Mutational analysis of a nanobody designed against ModA

The starting design was a 123-residue nanobody (VHH) modelled against the molybdate-binding protein ModA of Rhodobacter capsulatus, with its framework lying along a target strand and its CDRs meeting a nearby helix and loop. All structures, and all effects of mutations on binding, were computed rather than measured.

Target sequence: GEVIAAVAANFTEPAKEIGALFTEKTGHTVTYAFGPSGQFYTQITQGAPFEVFLSADASRPKKAVEEGYAVPGSDFTYAVGKLVLWSADPARVDDKGAVLKTDLEHVAIADPKSAPYGAAAIEVMQKLGVYETLEPKLVTGKSISQAYEFAATGNAPVGFVAYSQVIGKEGGSSWMVPQDLYKPIKQDAVLLKTGAEDAAAKAYLDFLKTPEALEIIRKYGYVTE

Starting nanobody sequence: EVQLVESGGGLVQPGGSLRLSCAASGFSIADSLFIGWVRRAPGKGEELVAYINIKKGKTWYADSVKGRFTISADISKNTAYLQMNSLRVEDTAVYYCARKAGGKDGGRSSLYWGQGTLVTVSS

Predicted starting complex, target first:
Amino acid sequence: GEVIAAVAANFTEPAKEIGALFTEKTGHTVTYAFGPSGQFYTQITQGAPFEVFLSADASRPKKAVEEGYAVPGSDFTYAVGKLVLWSADPARVDDKGAVLKTDLEHVAIADPKSAPYGAAAIEVMQKLGVYETLEPKLVTGKSISQAYEFAATGNAPVGFVAYSQVIGKEGGSSWMVPQDLYKPIKQDAVLLKTGAEDAAAKAYLDFLKTPEALEIIRKYGYVTE
Amino acid sequence: EVQLVESGGGLVQPGGSLRLSCAASGFSIADSLFIGWVRRAPGKGEELVAYINIKKGKTWYADSVKGRFTISADISKNTAYLQMNSLRVEDTAVYYCARKAGGKDGGRSSLYWGQGTLVTVSS
Repeated sequence: GEVIAAVAANFTEPAKEIGALFTEKTGHTVTYAFGPSGQFYTQITQGAPFEVFLSADASRPKKAVEEGYAVPGSDFTYAVGKLVLWSADPARVDDKGAVLKTDLEHVAIADPKSAPYGAAAIEVMQKLGVYETLEPKLVTGKSISQAYEFAATGNAPVGFVAYSQVIGKEGGSSWMVPQDLYKPIKQDAVLLKTGAEDAAAKAYLDFLKTPEALEIIRKYGYVTE
Repeated sequence: EVQLVESGGGLVQPGGSLRLSCAASGFSIADSLFIGWVRRAPGKGEELVAYINIKKGKTWYADSVKGRFTISADISKNTAYLQMNSLRVEDTAVYYCARKAGGKDGGRSSLYWGQGTLVTVSS
């Protein structure tokens, strides 16, 4: 069978690896769409073809259920994401994020309206008391993938990105943002009504809960529950 | 009965452009839940690149192509197009036209694929 999955941009690389293993073990295929969770939610309310939705938050899957776009009881947390402050420059970000209190020209974030990692970045800057100073300096990507690209190409000297995007990379510098500065980024998956009769869609969501899939998720720096 | 025939692939340098076509027969593209483009790179999974729901006037693009690719349709020719600009090496893939029938909530969905057209981006 086949499943069309809408997947939050931060989960791009783990999803590809999980999808390959899923196909190997089950013979089902997955067609992925990657992008910001808010954009997917809007498309879902407008009749999009997605059968499963892997969000970067818990609220949108829950709302999809409440508003009749998703199968009741099918939502669950597949990963808890981690936010980092990252720079391609190996000397720019220390282990306390001190650079945020300097005269930065730009800071990259994902759009807080559509990307939970962007909303988390705002929360962190507010908790640190630097948001008012940095707000006019923000360079906002439409997704966490674009935010990473801005920091990686030098369009911004630092960016708030997903840990999964930088884990294992050589070069650069980062600060793992302490969890007490932002609400946990619970990433929930849900079966959409368009996939309710698709055995491959149900199998995909069940596969995310297997030890093999959880091992891949943890390898990319997520916490699993 | 349902057929999707892709064309327009080829070899192009980074920064170049290609236009893919998907000629449909056996159904009207205007009646599809979506018609769009999926790509498969060697040794990689399938990625939905773009889709259009003509009836609702809605389009969607993957983050990896947004701003560079444009999906469109000509209902009179029953053909969908993908204009691909500013091509990168990582866009190298077989591109498939894909269609999902316009179903009601709770109806069975089916995804139809063409044979694919190869796009190679290399200097």

Numbering is sequential along each chain and follows no antibody scheme. Framework residues E46, L48 and D63 made backbone hydrogen bonds with target Y32 and F34. In CDR2, Y51 and W60 lay against a largely hydrophobic target surface including A33, F40, P49 and F50, while binder K56 and K58 met target Q46. Binder L33, F34 and K100 gathered around target P49, and binder F34 and L111 touched target I4. Each variant was made from, and compared with, the best design so far, termed the baseline.

1. The variant F34L/K58Q/K100Q ranked worse than the starting design. In CDR1, leucine kept the phenylalanine's contact with target P49 but no longer reached I4. In CDR3, Q100 lost the lysine's hydrogen bond to the target P49 backbone and only grazed that residue, while binder Q58 still rested against target Q46. Looser packing around the proline may explain the result, although no mutation was isolated.

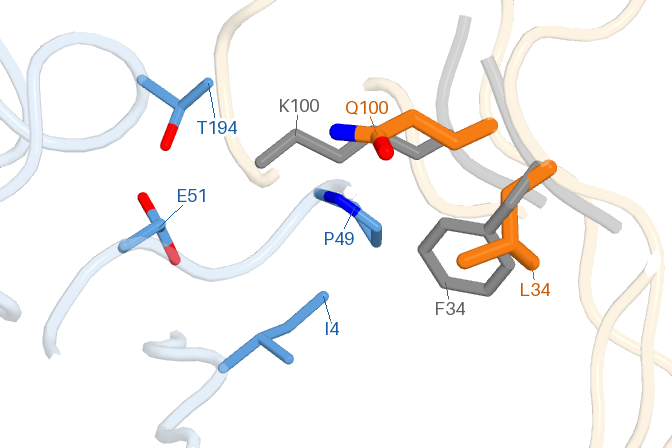
Binder mutations K100Q and F34L are shown with target I4, P49, E51 and T194, with old side chains in gray, new ones in orange and target residues in blue. In every panel, a dashed line is a polar contact in that particular model; the text follows the consensus of the predictions, so the two can differ.

2. With F34M, K58S and K100I, predicted affinity fell sharply. The nanobody could not be placed reliably on the target, so there were no new contacts to interpret, and the loss could not be assigned to any one mutation.

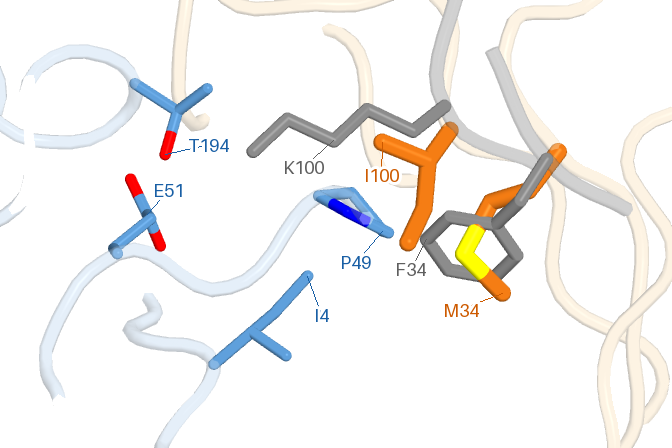
Binder mutations K100I and F34M are shown with target I4, P49, E51 and T194.

3. K100R alone was predicted to be harmless but brought no gain, and it was not kept. Arginine preserved the hydrogen bond to the target P49 backbone and exchanged packing against the proline for a salt bridge with target E51. The new charge pair may only have made up for the lost packing.

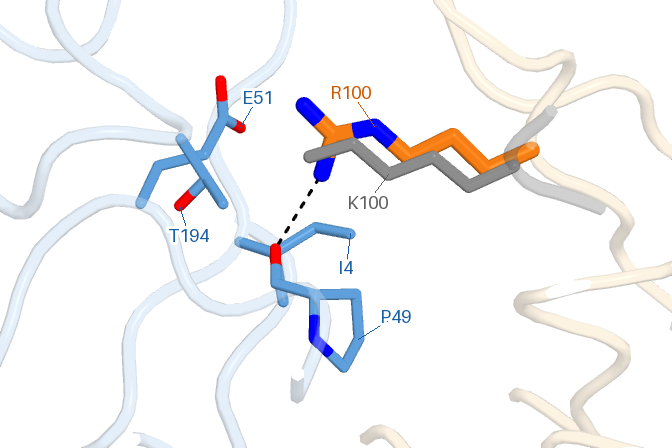
Binder K100R is drawn with target I4, P49, E51 and T194.

4. Combining F34I with K56Y made the nanobody less likely to bind, by the model. The branched isoleucine touched target P49 but not I4, and the tyrosine gave up the lysine's hydrogen bond to the target Q46 backbone. The backbone pairing of binder E46 with target Y32 was also lost, suggesting a disturbance beyond the mutated sites.

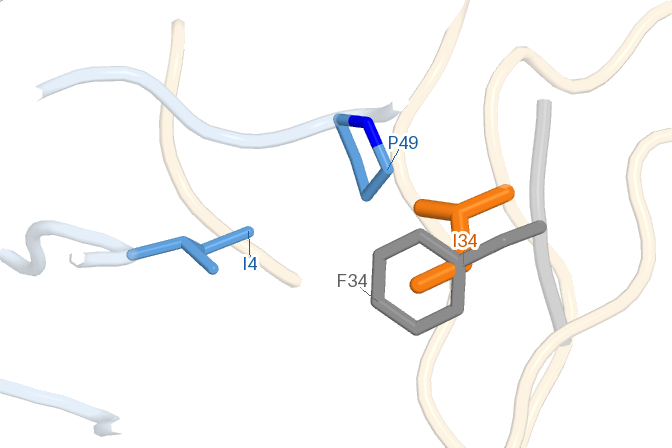
Binder F34I is shown with target I4 and P49.

5. The single mutation F34W was predicted to be harmful. Tryptophan still contacted target I4 and P49, but binder L48, D63 and L111 lost their respective contacts with target A33, S143 and I4. The larger ring probably shifted the nanobody on the surface, so aromatic character alone did not appear sufficient here.

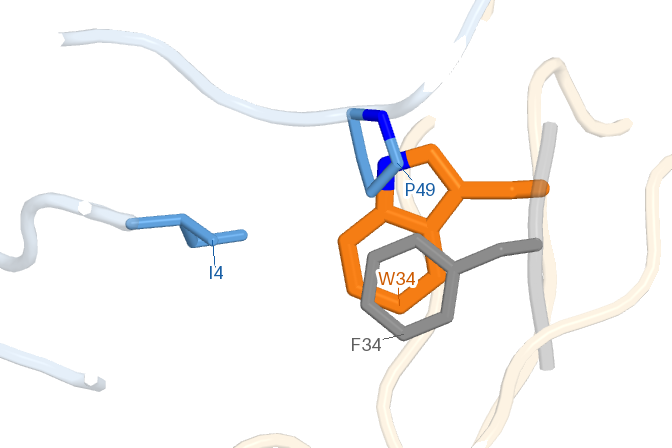
Binder F34W is shown with target I4 and P49.

6. L33S, K58H and S109H together left the ranking about unchanged and were not retained. Serine lost the leucine's contact with target P49, whereas binder H58 stayed against target Q46 and added a hydrogen bond to its backbone. In CDR3, H109 had no stable partner, where serine had brushed target E51. These changes were either minor or cancelled out.

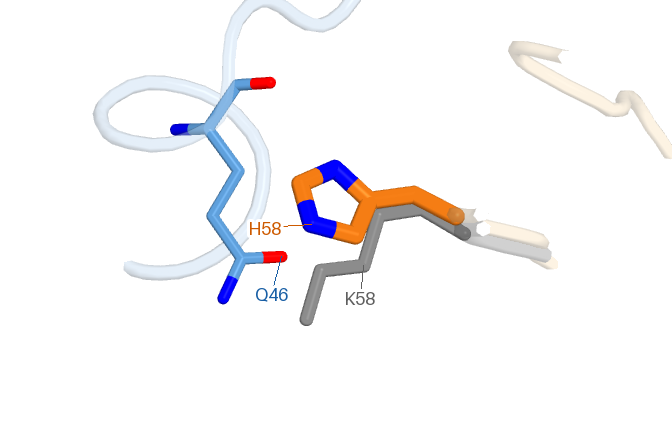
Binder K58H is drawn with target Q46.

7. The variant A30L/K58Q/D105P ranked better and became the baseline. Binder Q58 lay against both Q43 and Q46 of the target helix and hydrogen-bonded to Q43, a pairing that suits amides because they both donate and accept. In CDR1, L30 made no lasting contact, like the alanine before it, while P105 came to graze target T194 and may have stiffened CDR3. The individual contributions were not separated.

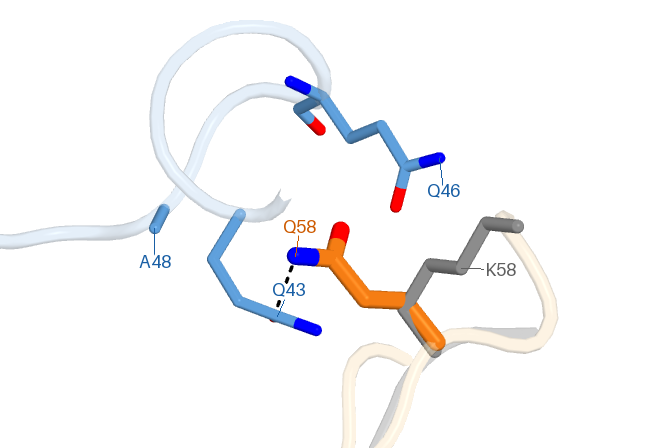
Binder K58Q is shown with target Q43, Q46 and A48.

8. L111H lowered predicted affinity. This CDR3 leucine had only skimmed target E2, I4 and T31, whereas histidine settled against E2 and I4 and hydrogen-bonded to target E51. Elsewhere, binder Q58 and T59 loosened their hold on target Q43, and binder E46 lost its packing against target T31. The local gains seem to have come at the expense of the helix and strand contacts.

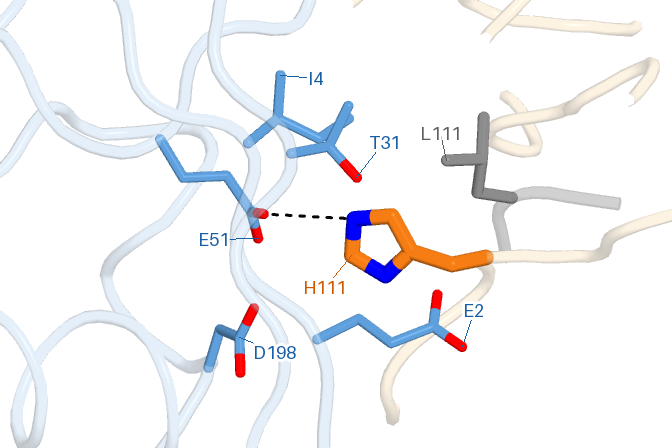
Binder L111H is shown with target E2, I4, T31, E51 and D198.

9. The pair L33Y/G103R ranked level with the baseline and was not adopted. Tyrosine kept the leucine's contact with target P49 and extended to G47, hydrogen-bonding to its backbone. In CDR3, R103 lightly touched target T194, where glycine had made no stable contact. The added contacts brought no evident benefit.

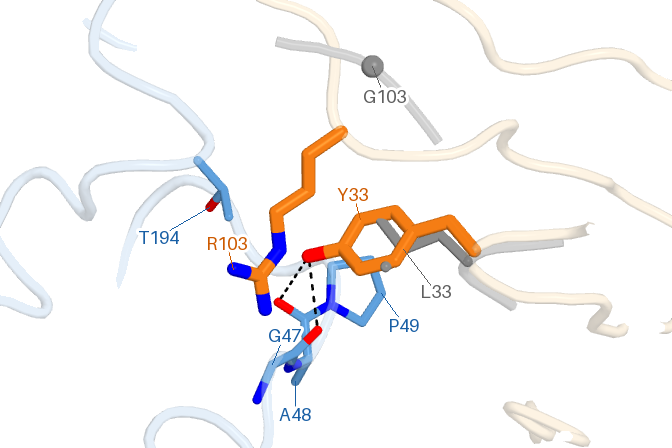
Binder L33Y and G103R are drawn with target G47, A48, P49 and T194.

10. L33Y and G103R, now joined by N53D, again had little effect on predicted affinity, and the baseline stood. The tyrosine hydrogen-bonded to the backbone of target G47 and A48, and the arginine grazed G47. Neither asparagine nor aspartate at CDR2 position 53 engaged the target. Lost packing of binder E46 and Q58 against target T31 and Q46 may have offset any gain.

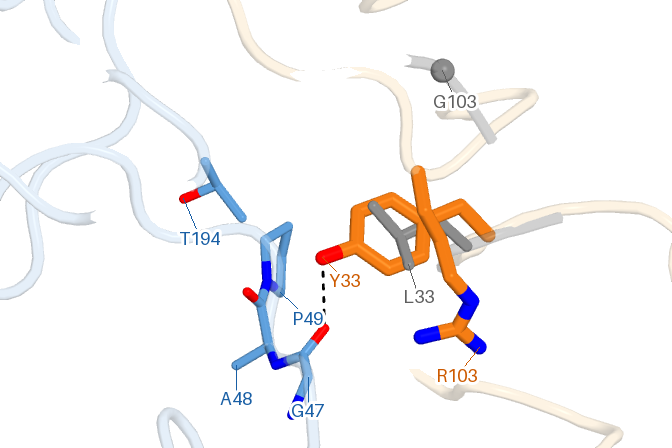
Binder L33Y and G103R in this variant are shown with target G47, A48, P49 and T194.

11. Q58F was predicted to be neutral and was not carried forward. Phenylalanine covered target Q43 and Q46, as glutamine had, but could not hydrogen-bond to Q43. This suggested that a polar side chain was dispensable at binder position 58.

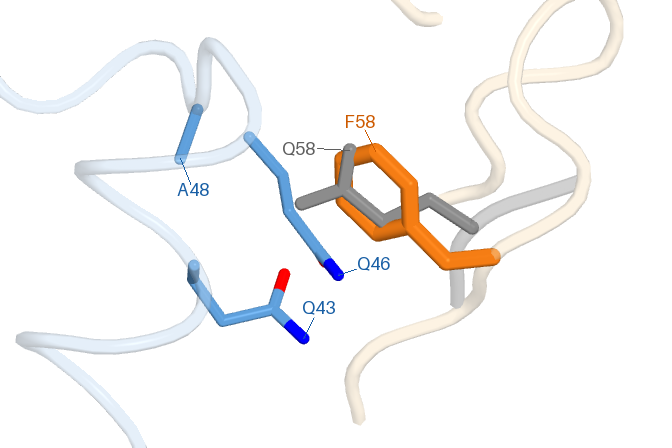
Binder Q58F is shown with target Q43, Q46 and A48.

12. The CDR2 variant K56N/T59S ranked slightly worse. The shorter asparagine lost the lysine's hydrogen bond to the target Q46 backbone, and binder S59 lacked the backbone hydrogen bond that T59 had made to target Q43. Binder Q58 moved its hydrogen bond from target Q43 to Q46 and stopped packing against both. A looser fit along the helix plausibly accounted for the small decline.

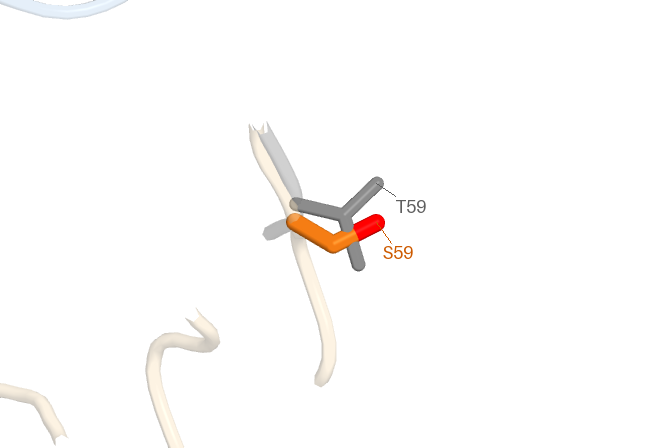
Binder T59S is shown, with no target residue near enough to be drawn.

13. With Q58I and G103R, predicted affinity rose, and both mutations entered the baseline. Isoleucine rested against target Q46 but gave up the glutamine's contacts with Q43, while binder W60 gained contact with target Q39. Binder R103, like the glycine, had no persistent partner. The contacts did not clearly explain the gain, and neither mutation was tested alone.

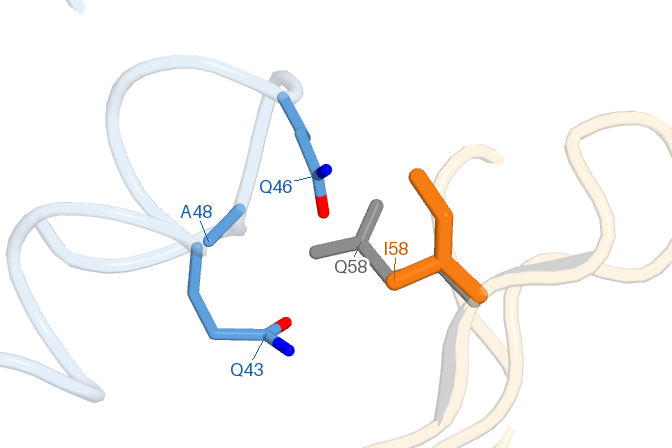
Binder Q58I is shown with target Q43, Q46 and A48.

14. K100I on its own was predicted to be helpful and was carried forward. In the preceding baseline, the lysine had lain against target P49 without its original hydrogen bond. Isoleucine kept that contact, and binder F34 gained contacts with target G47 and A48. A compact hydrophobic side chain probably suited the proline ring better than a flexible, charged one. The large loss in variant 2 therefore likely arose from the accompanying mutations or the different background.

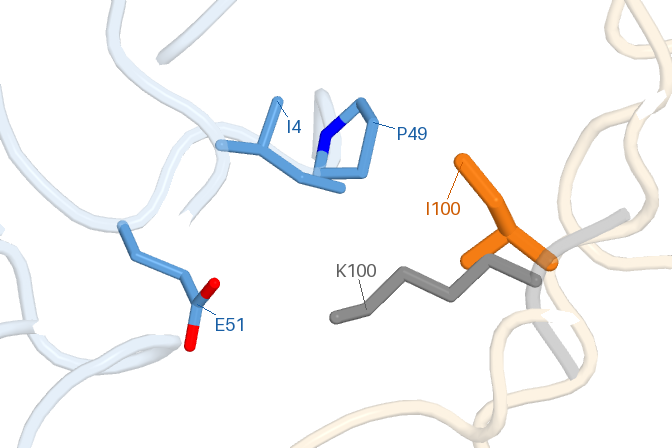
Binder K100I is drawn with target I4, P49 and E51.

15. T59H with G107Q left the nanobody about as likely to bind, by the model, and neither was kept. Binder position 59 retained its hydrogen bond to target Q43, which ran through the binder backbone and so did not require threonine. In CDR3, Q107 made only glancing contact with target K193 and T194, much as glycine had with T194 and E197.

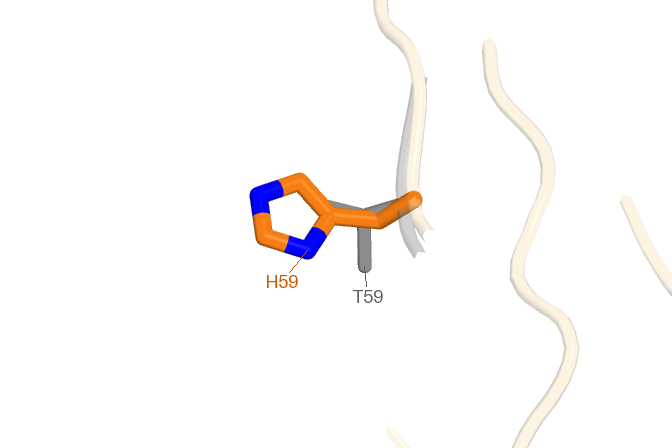
Binder T59H is shown, with no target residue within drawing range.

16. The combination K56E/I58F ranked worse. Glutamate cannot donate a hydrogen bond to a backbone carbonyl, and the link from binder position 56 to target Q46 disappeared. Phenylalanine lay against Q46, as isoleucine had. The lost bond was a plausible cause, consistent with variants 4 and 12, but removing the isoleucine may also have mattered.

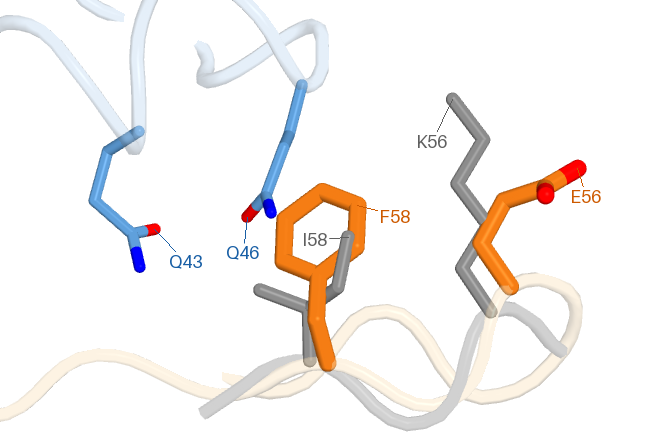
Binder I58F and K56E are shown with target Q43 and Q46.

17. F34V together with I58Y reduced predicted affinity. The small valine touched only target P49, where phenylalanine had spanned G47, A48 and P49. Tyrosine kept contact with target Q46 and added a hydrogen bond to it, but binder T59 lost its backbone bond to target Q43. Either the reduced coverage of the loop or the change at the helix could have been responsible.

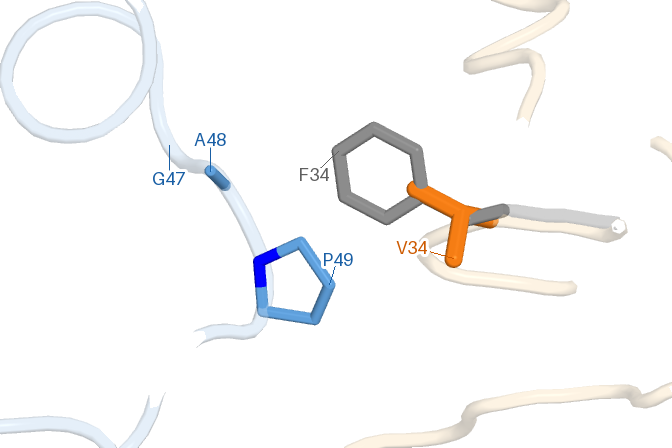
Binder F34V is drawn with target G47, A48 and P49.

The best design overall was variant 14, which carried A30L, K58I, K100I, G103R and D105P relative to the start. It ranked far better than the starting design, and its interface was predicted with confidence.

Final nanobody sequence: EVQLVESGGGLVQPGGSLRLSCAASGFSILDSLFIGWVRRAPGKGEELVAYINIKKGITWYADSVKGRFTISADISKNTAYLQMNSLRVEDTAVYYCARIAGRKPGGRSSLYWGQGTLVTVSS

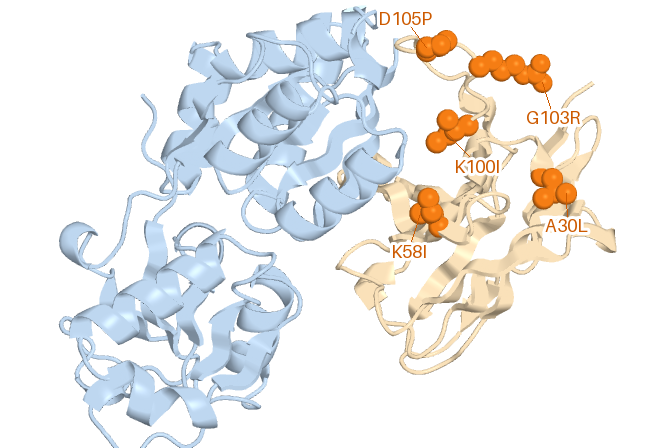
The whole final complex is shown with the target in pale blue, the binder in pale orange and the side chains that differ from the start as orange spheres.

The predictions favored a binder that pairs its backbone with the target strand at Y32 and F34, using framework E46, L48 and D63. Aromatic binder residues Y51 and W60 covered target A33, F40, Q43, P49 and F50, and binder R88 and R108 formed salt bridges with target E149 and D198. These positions were never mutated, so their roles were inferred from contacts alone.

Around target P49, the predictions favored closely fitted hydrophobic side chains: phenylalanine at binder position 34 and isoleucine at 100. At target Q46, they favored a long hydrogen-bond donor, lysine, at binder position 56. Binder position 58 tolerated varied side chains lying against the helix, with isoleucine present in the best design. Every variant that replaced binder F34 or K56 ranked lower, although only F34W was tested alone. The predictions thus argued against resizing the ring at 34, removing the lysine at 56, or adding peripheral CDR3 contacts at the cost of those with the target's strand and helix.